Designing a nanobody against an Acidiplasma LAGLIDADG domain protein

The chemical problem at this site is that greasy side chains sit among positive charges. The target, a homing endonuclease LAGLIDADG domain-containing protein from Acidiplasma, presents a helical stretch rich in isoleucine, leucine and lysine beside a strand where tyrosines alternate with basic residues. A binder has to cover the nonpolar surface while leaving the charges with either water or a partner.

Target sequence: MKGSIYRKRYILAYSENGDELDKYLFYSMGIKRKYRYKNYRIYLANQFNRNNVIKKIEYHGGRVEYVSGTLKKCKKILGSEIIKTLN

Starting nanobody (VHH): QVQLAESGGGLVQAGGSLRLSCAASGRTDDLEVMGWFRQAPGKERDFVAGILSSDGRTYYADSVKGRFTITRDNYKNTLYLQMDSLKPEDTAVYYCKGFEIPDDSEEPISVWGQGTLVTVSS

Predicted complex (target, then binder):
């Protein structure tokens, strides 16, 4: 058993193919989608796999908008994107 | 779980002003986004203005910029829309909308008020 402590990294991403991205990240890395709104997604990673998850998102045509150790900061950015999509 | 109630609508002459209120009640802790929408007869419901709960940033539809001001009183949990320089084209039912972004949900939860009628006569 590793003695390491995993630190959460929440990744806010945009993808026009978000449902396919969800499946790809889950089956290839076990990465869970925490939130979905239209083309926006929040994925839960850790400090060790964050960069790899970002690379896979971008390889699948996604764009990473924000990365945070807290869901609260990602929710704030998501709120900003929600308003922009309303206008 | 959140309820929204609009008030302040009425009949006003073109060039006049009105202030709309939207009282939020219930479990409001996760209410991250609030906004105003309007629906003119025979048209779809359109965005008017929005505000972020966390930092107070505001957004406006182009048609109302410079005439309408959205504010929120966090103590009263009340959203306001100050409408100045009103035009007949502003005639609509105005709706308050909220988005909850709770930790235990995979999607935002939206909620609408019942609406308040604004009539602007020429």
């Amino acid at each position: 058993m590793k003695g390491s402590i995993y630190r959460k990294r929440y990744i806010l991403a945009y993808s026009e193919n978000g449902d396919e991205l969800d499946k790809y990240l889950f089956y290839s890395m076990g990465i869970k989608r925490k939130y979905r709104y239209k083309n926006y997604r929040i994925y839960l990673a850790n400090q060790f796999n964050r960069n790899n998850v970002i690379k896979k998102i971008e390889y699948h045509g996604g764009r990473v908008e924000y990365v945070s150790g807290t869901l609260k900061k990602c929710k704030k950015i998501l709120g900003s994107e929600i308003i922009k999509t309303l206008n | 779980q959140v309820q929204l109630a609009e008030s302040g609508g009425g009949l006003v002459q073109a060039g006049g002003s009105l202030r709309l209120s939207c009282a939020a009640s219930g479990r409001t802790d996760d209410l991250e986004v609030m906004g105003w929408f309007r629906q003119a007869p025979g048209k779809e419901r359109d965005f008017v203005a929005g505000i972020l709960s966390s930092d107070g940033r505001t957004y406006y539809a182009d048609s109302v910029k410079g005439r309408f001001t959205i504010t929120r009183d966090n103590y009263k949990n009340t959203l306001y829309l100050q409408m100045d320089s009103l035009k007949p084209e502003d005639t609509a039912v105005y709706y308050c909308k909220g988005f909850e972004i709770p930790d235990d949900s995979e999607e935002p939860i939206s909620v609408w008020g019942q609406g308040t009628l604004v009539t602007v006569s020429s």

All structures and binding outcomes here come from computation rather than measurement. Residues are numbered sequentially along each chain, not by an antibody scheme.

Initially, the binder's CDR1, CDR2 and framework residues F37 and F47 meet the target's helical side, while CDR3 spans helix and strand. Each round mutates the parent sequence, meaning the best binder so far.

Round 1. The mutations are V33I, E106D and P108G. Binder V33 rests on target G79 and I83, E106 has a salt bridge to target R33 and a backbone hydrogen bond to R36, and P108 lies against target Y35, Y37 and I82. Applied to this binder, the set is predicted to be highly detrimental to binding. No reliable pose emerges, so contacts cannot explain the loss.

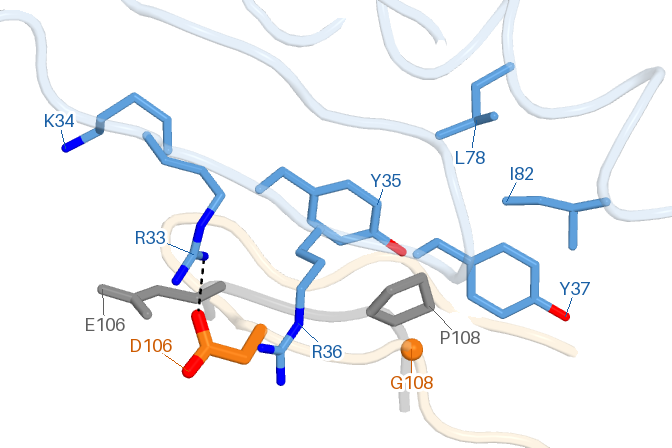
E106D and P108G near target R33, Y35, Y37 and I82, with old side chains gray, new ones orange and target residues blue. Throughout, dashed lines are the polar contacts of just the one model drawn; a bond that most other predictions lack is treated as absent in the text.

Round 2. I101L is paired with P108G. Binder I101 touches target Y35 and K75, and P108 sits against target Y35, Y37 and I82. The predicted outcome, compared with the parent sequence, is a loss. L101 adds target L78, and G108 makes backbone hydrogen bonds to target Y35 and R36. These may not repay the lost proline packing, especially as binder K97 now approaches the like charge of target K38.

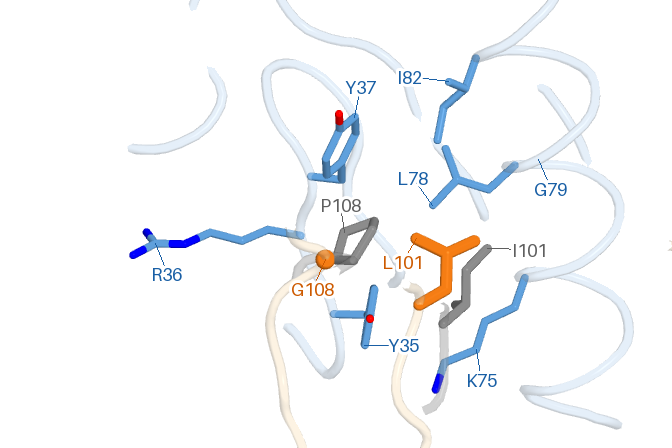
I101L and P108G beside target Y35, R36, K75 and L78.

Round 3. I101L comes with P102S. Binder I101 contacts target Y35 and K75, and the P102 backbone hydrogen bonds to that same tyrosine. This binder is a stronger predicted hit than the parent sequence, and both mutations carry forward. Both new residues make backbone hydrogen bonds to target K75, while binder L101 and V33 pick up target I82. The loop plausibly sits better against the helix, though neither mutation can be credited alone.

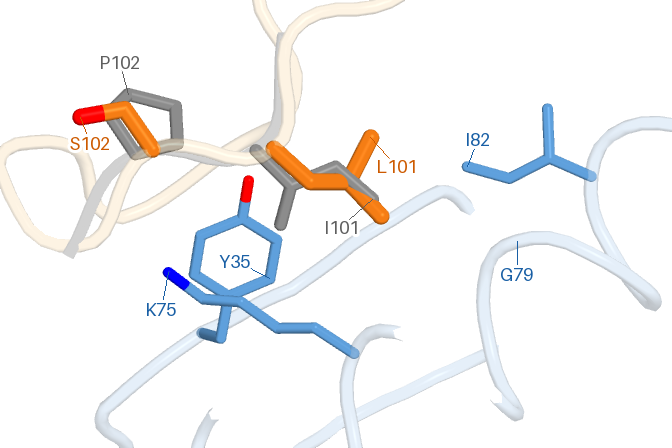
I101L and P102S with target Y35, K75 and I82.

Round 4. Next are S102Q, E106D and P108V. Binder S102 bonds to target K75, E106 holds target R33 and R36, and P108 covers target Y35, Y37 and I82. Relative to the parent sequence, the trio is expected to be detrimental to binding. The Q102 backbone switches to target Y35, D106 keeps both partners, and V108 trades target Y35 for a backbone bond to R36. Binder V33 and L101 both lose target I82, which may be the cost.

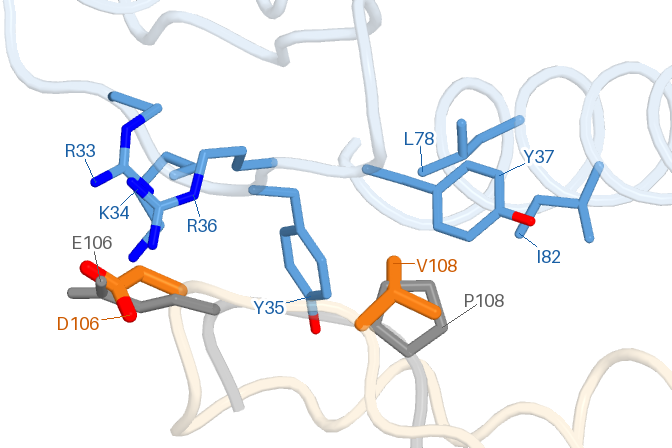
P108V and E106D near target R33, R36, Y37 and I82.

Round 5. S54Q and P108G change a serine touching target K76 and the proline against target Y35, Y37 and I82. Versus the parent sequence, this variant is predicted to bind much worse. It cannot be placed with confidence. Glycine may loosen the loop, but there are no contacts to check that against.

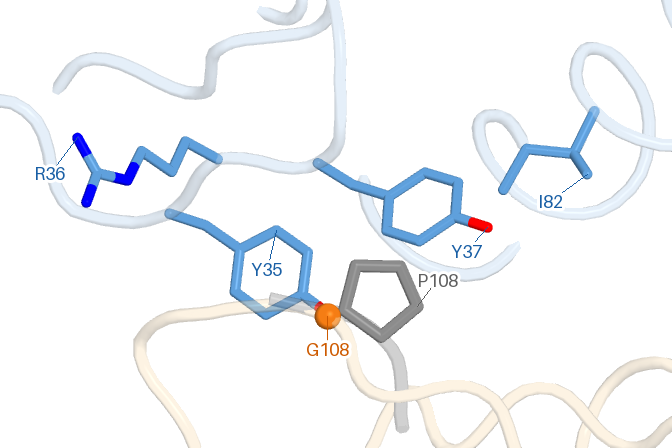
P108G beside target Y35, R36, Y37 and I82.

Round 6. This round combines L52W, S102W and E106M. Binder L52 lies on target G79, S80 and I83, S102 bonds to target K75, and E106 pairs with target R33. Placed in the parent sequence, these mutations shift predicted binding very unfavorably, and no dependable pose results. Two bulky rings and a lost negative charge are all reasonable suspects.

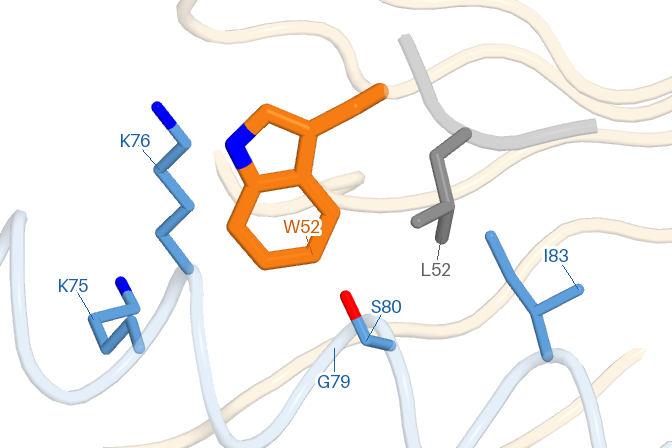
L52W near target G79, S80 and I83.

Round 7. I51W, D103Y and E106G go in together. Binder I51 only grazes target I83, while D103 and E106 form salt bridges with target K75 and R33, respectively. The combination is predicted to be severely detrimental to binding. The bound arrangement is uncertain, but removing two acids from a loop facing a basic surface is a likely contributor.

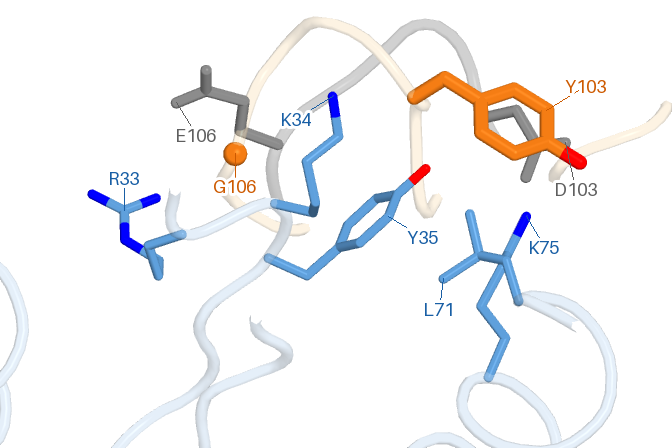
E106G and D103Y with target R33, Y35 and K75.

Round 8. The pair is L101F and E106D. Binder L101 touches target K75 and I82, with a backbone bond to that lysine, and E106 engages target R33 and R36. Against the parent sequence, the computed outcome is a loss. D106 retains its partners, and F101 spreads onto target L78 and G79 but drops the hydrogen bond. Binder V33 and P108 also lose target I82, suggesting that the ring gains surface at its neighbors' expense.

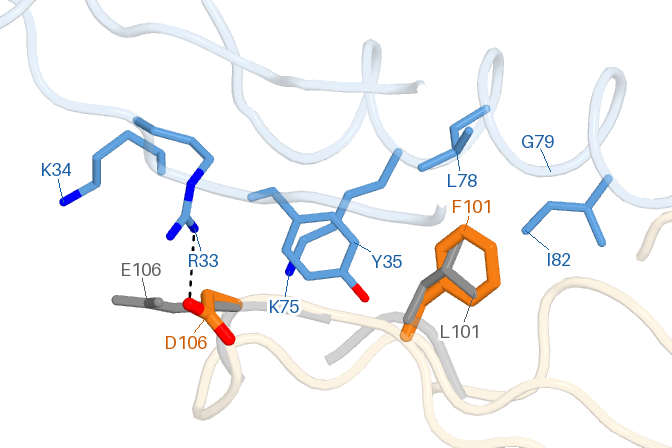
L101F and E106D near target R33, K75, L78 and I82.

Round 9. L52I, L101I and S102Q alter a leucine on target G79, S80 and I83 and both residues whose backbones bond to target K75. The resulting binder is a far weaker predicted hit than the parent sequence. There is no trustworthy pose to inspect. Isoleucine branches closer to the backbone than leucine, so even these swaps could disturb a close fit.

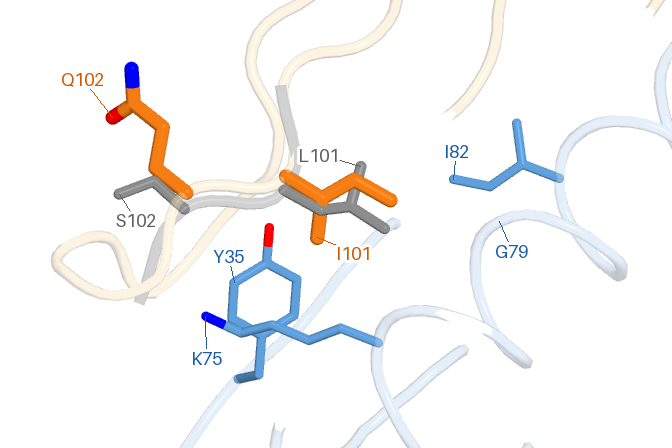
L101I and S102Q beside target Y35, K75 and I82.

Round 10. The mutations are V33I, F99I and E106D. Binder V33 contacts target G79, I82 and I83, F99 contacts target I82 and L86, and E106 holds target R33 and R36. Relative to the parent sequence, the set is expected to benefit binding, and all three are kept. I33 and D106 preserve their partners, while I99 retains only target L86, so the contacts offer no clear explanation. Perhaps enlarging one hydrophobic residue while shrinking another improves the fit.

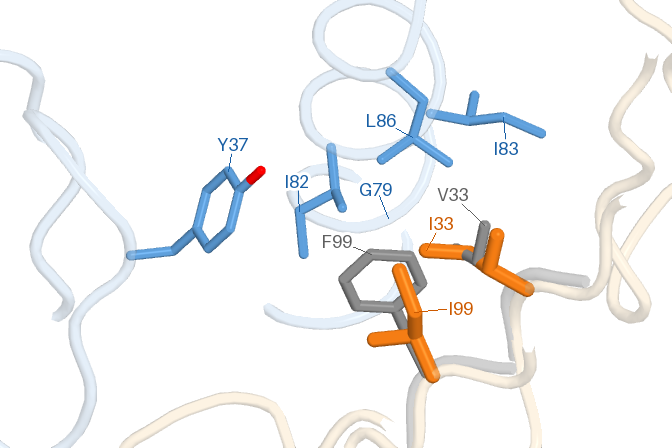
V33I and F99I with target G79, I82, I83 and L86.

Round 11. S54Q and P108G return on the updated parent sequence, where S54 still touches target K76 and P108 touches target Y35, Y37 and I82. The variant is predicted to bind worse. Q54 adds a hydrogen bond to the backbone of target K76, and G108 adds one to that of target R36. However, the proline packing disappears, binder L52, I99 and L101 each give up a helix contact, and binder K97 nears target K38. Those costs may outweigh the additions.

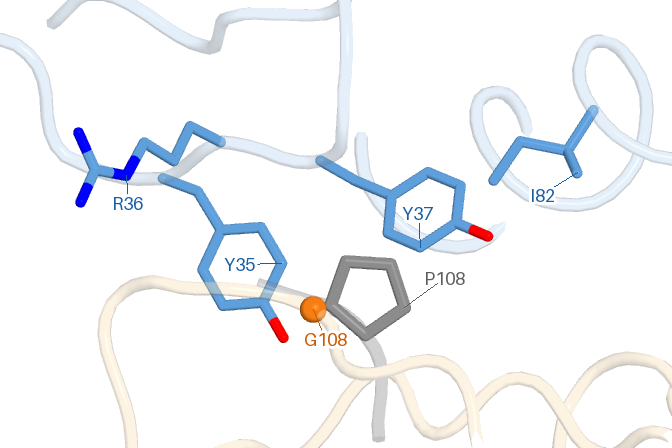
P108G next to target Y35, R36, Y37 and I82.

Round 12. I33V is combined with S105D and E107D. Binder I33 sits on target G79, I82 and I83, and S105 skims target K34 and Y35. Binder E107 lies against target R36 in a salt bridge, and its backbone bonds to target Y35. In the parent sequence, these changes shift modelled binding sharply for the worse, leaving no convincing pose. The shorter acid at 107 might reach its arginine poorly, but it is not tested alone.

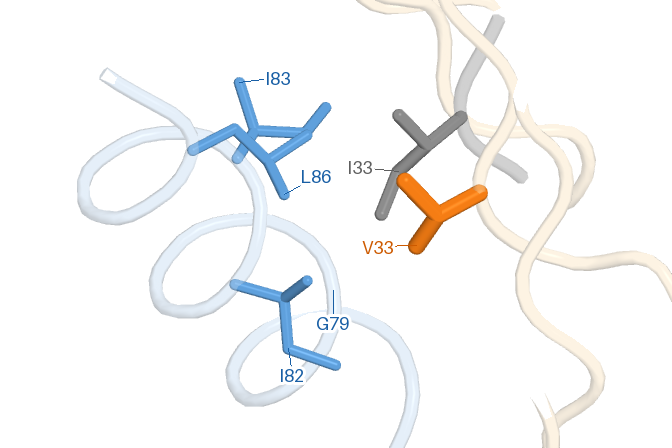
I33V near target G79, I82 and I83.

Round 13. Here I33V comes with L52Y and D106G. Binder I33 covers target G79, I82 and I83, L52 touches target S80 and I83, and D106 holds target R33 and R36. The set is predicted to be very detrimental to binding, and its placement is unresolved. As in round 6, an aromatic at binder 52 coincides with loss of the acid at 106, so either could be responsible, as could the valine.

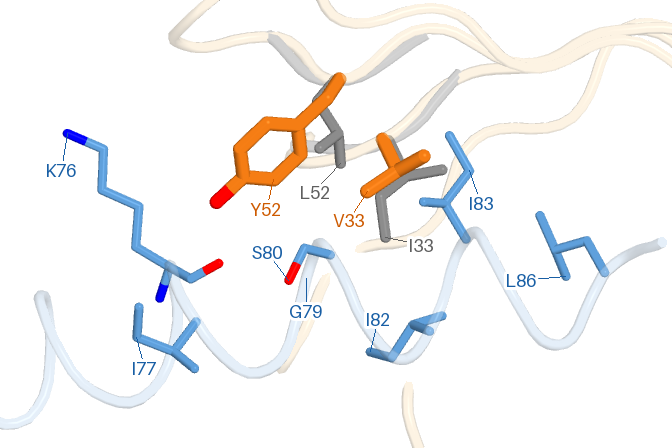
I33V and L52Y, overlaid on the earlier design's pose, with target G79, S80, I82 and I83.

Round 14. S54Q, S102P and P108G are made together. Binder S54 touches target K76, the S102 backbone bonds to target K75, and P108 rests on target Y35, Y37 and I82. Compared with the parent sequence, the predicted outcome is a gain, and all three carry forward. Q54 and G108 bond to the target backbone as in round 11, the P102 backbone reaches both target Y35 and K75, and binder R57 gains a hydrogen bond to target S80. Only S102P separates this variant from round 11, so the proline makes the difference here, possibly by stiffening a loop that glycine loosens. Context matters, though, since the round 2 variant also has P102 and G108.

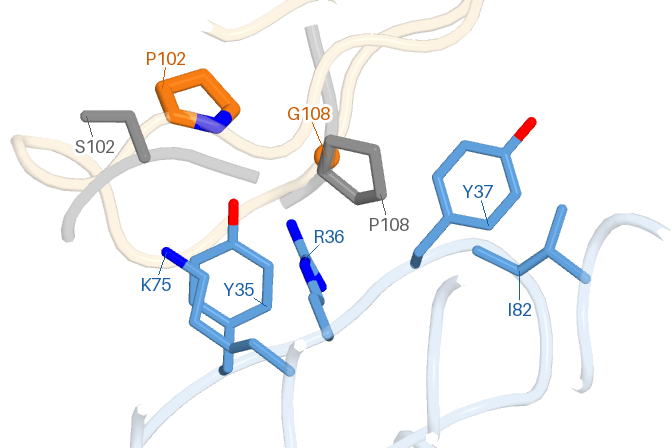
P108G and S102P beside target Y35, R36, Y37 and K75.

Round 15. I51M, R57Y and Y59E all fall in CDR2. Binder I51 brushes target I83, R57 bonds to target S80, and Y59 lies on target I83 and K84. This binder is a comparable predicted hit, and the parent sequence stays. M51 remains peripheral, Y57 exchanges the hydrogen bond for contact with target I83, and E59 touches target I83 and bonds to N87. The trades appear to cancel out.

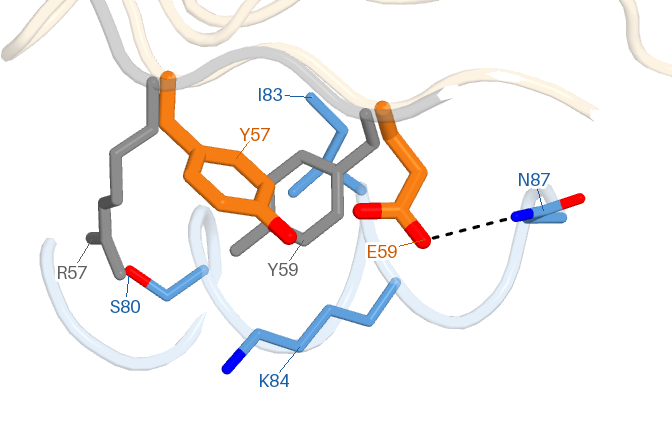
Y59E and R57Y with target S80, I83, K84 and N87.

Round 16. The set is S105T, G108Q and S110L. Binder S105 makes only glancing contact with target Y35, as S110 does with target Y37 and K38, while G108 pairs with the backbone of target R36. Relative to the parent sequence, it is expected to be strongly detrimental to binding. No pose is secure, though the loop may now depend on a backbone shape that suits glycine at 108.

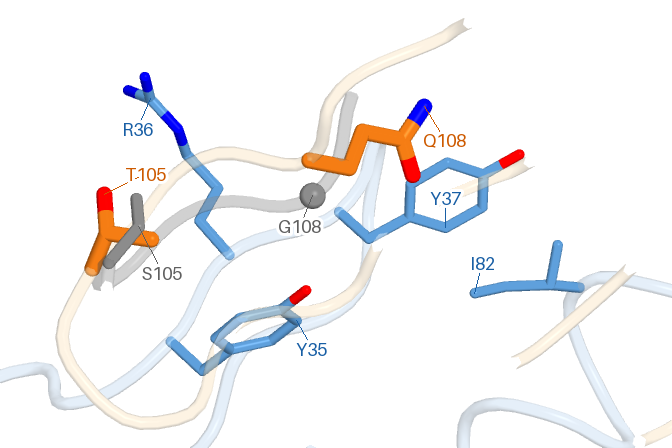
G108Q and S105T near target Y35, R36 and Y37.

Round 17. E32T, K97F and G108W replace a glutamate at the edge of target G79, the lysine near target K38, and the glycine bonded to target R36. Versus the parent sequence, the variant is computed to bind far worse. T32 stays marginal, F97 reaches target L86 and W108 meets target Y37. The backbone bond at 108 disappears, along with the hydrogen bonds from binder Q54 and R57. Added hydrophobic contact and relief of the like-charge pair apparently fail to compensate.

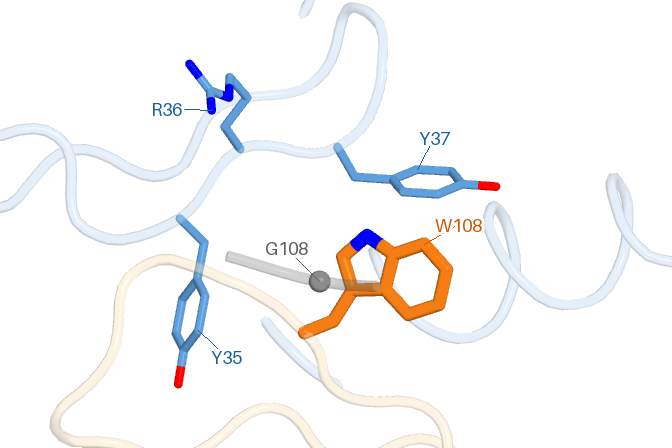
G108W beside target Y35, R36 and Y37.

Round 18. G50E is paired with E107S. Binder G50 scarcely contacts target I83, whereas E107 has a salt bridge to target R36 and a backbone bond to Y35. Placed in the parent sequence, the pair causes a large unfavorable shift in predicted binding. With no reliable pose the cause is open, but it puts a charge near a hydrophobic patch and removes an arginine's partner.

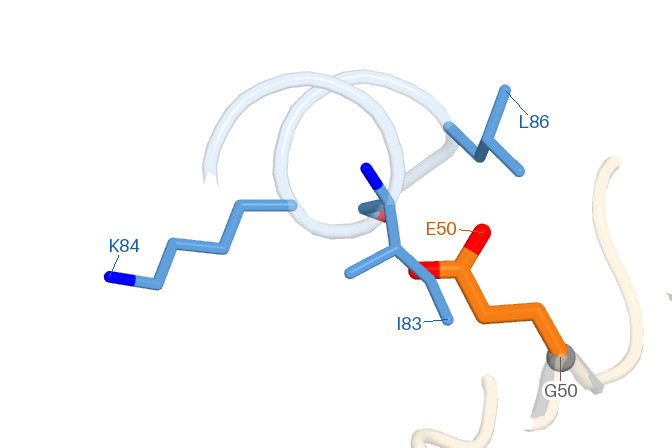
G50E, overlaid on the earlier design's pose, near target I83, K84 and L86.

The best design overall comes from round 14: QVQLAESGGGLVQAGGSLRLSCAASGRTDDLEIMGWFRQAPGKERDFVAGILSQDGRTYYADSVKGRFTITRDNYKNTLYLQMDSLKPEDTAVYYCKGIELPDDSDEGISVWGQGTLVTVSS

It differs from the start by V33I, S54Q, F99I, I101L, E106D and P108G, with position 102 back at proline. It is predicted to bind far better than the starting nanobody, and its interface is modelled with confidence.

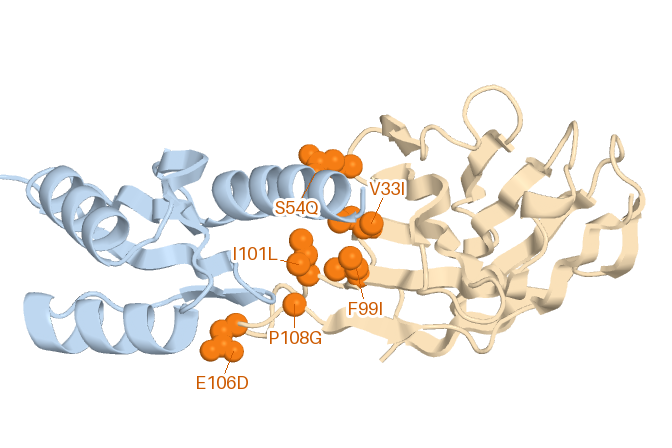
The final complex, with the target pale blue, the binder pale orange and side chains that differ from the start as orange spheres.

So what does this target want? On the nonpolar surface, the predictions favor medium-sized aliphatic side chains: binder I33 on target G79, I82 and I83, L52 on target G79, L101 on target L78, and I99 on target Y37. Framework F37 and F47 cover target L86. At the rim, binder Q54 and R57 supply hydrogen bonds to target K76 and S80, although positions 57 and 59 show some tolerance for change.

For the basic residues, the predictions favor acids at binder 103, 106 and 107, facing target K75, R33 and R36, respectively. Either aspartate or glutamate makes the salt bridge at 106. CDR3 also contributes through its backbone, with P102 bonding to target Y35 and K75 and G108 to target R36. That glycine features in a gain only alongside P102 and the other accumulated mutations.

The predictions argue against removing those acids, shortening binder E107, replacing L52, enlarging L101 to an aromatic, or putting a large side chain at 108. Each of these was tried with other mutations, so treat them as patterns to steer by until they are tested singly.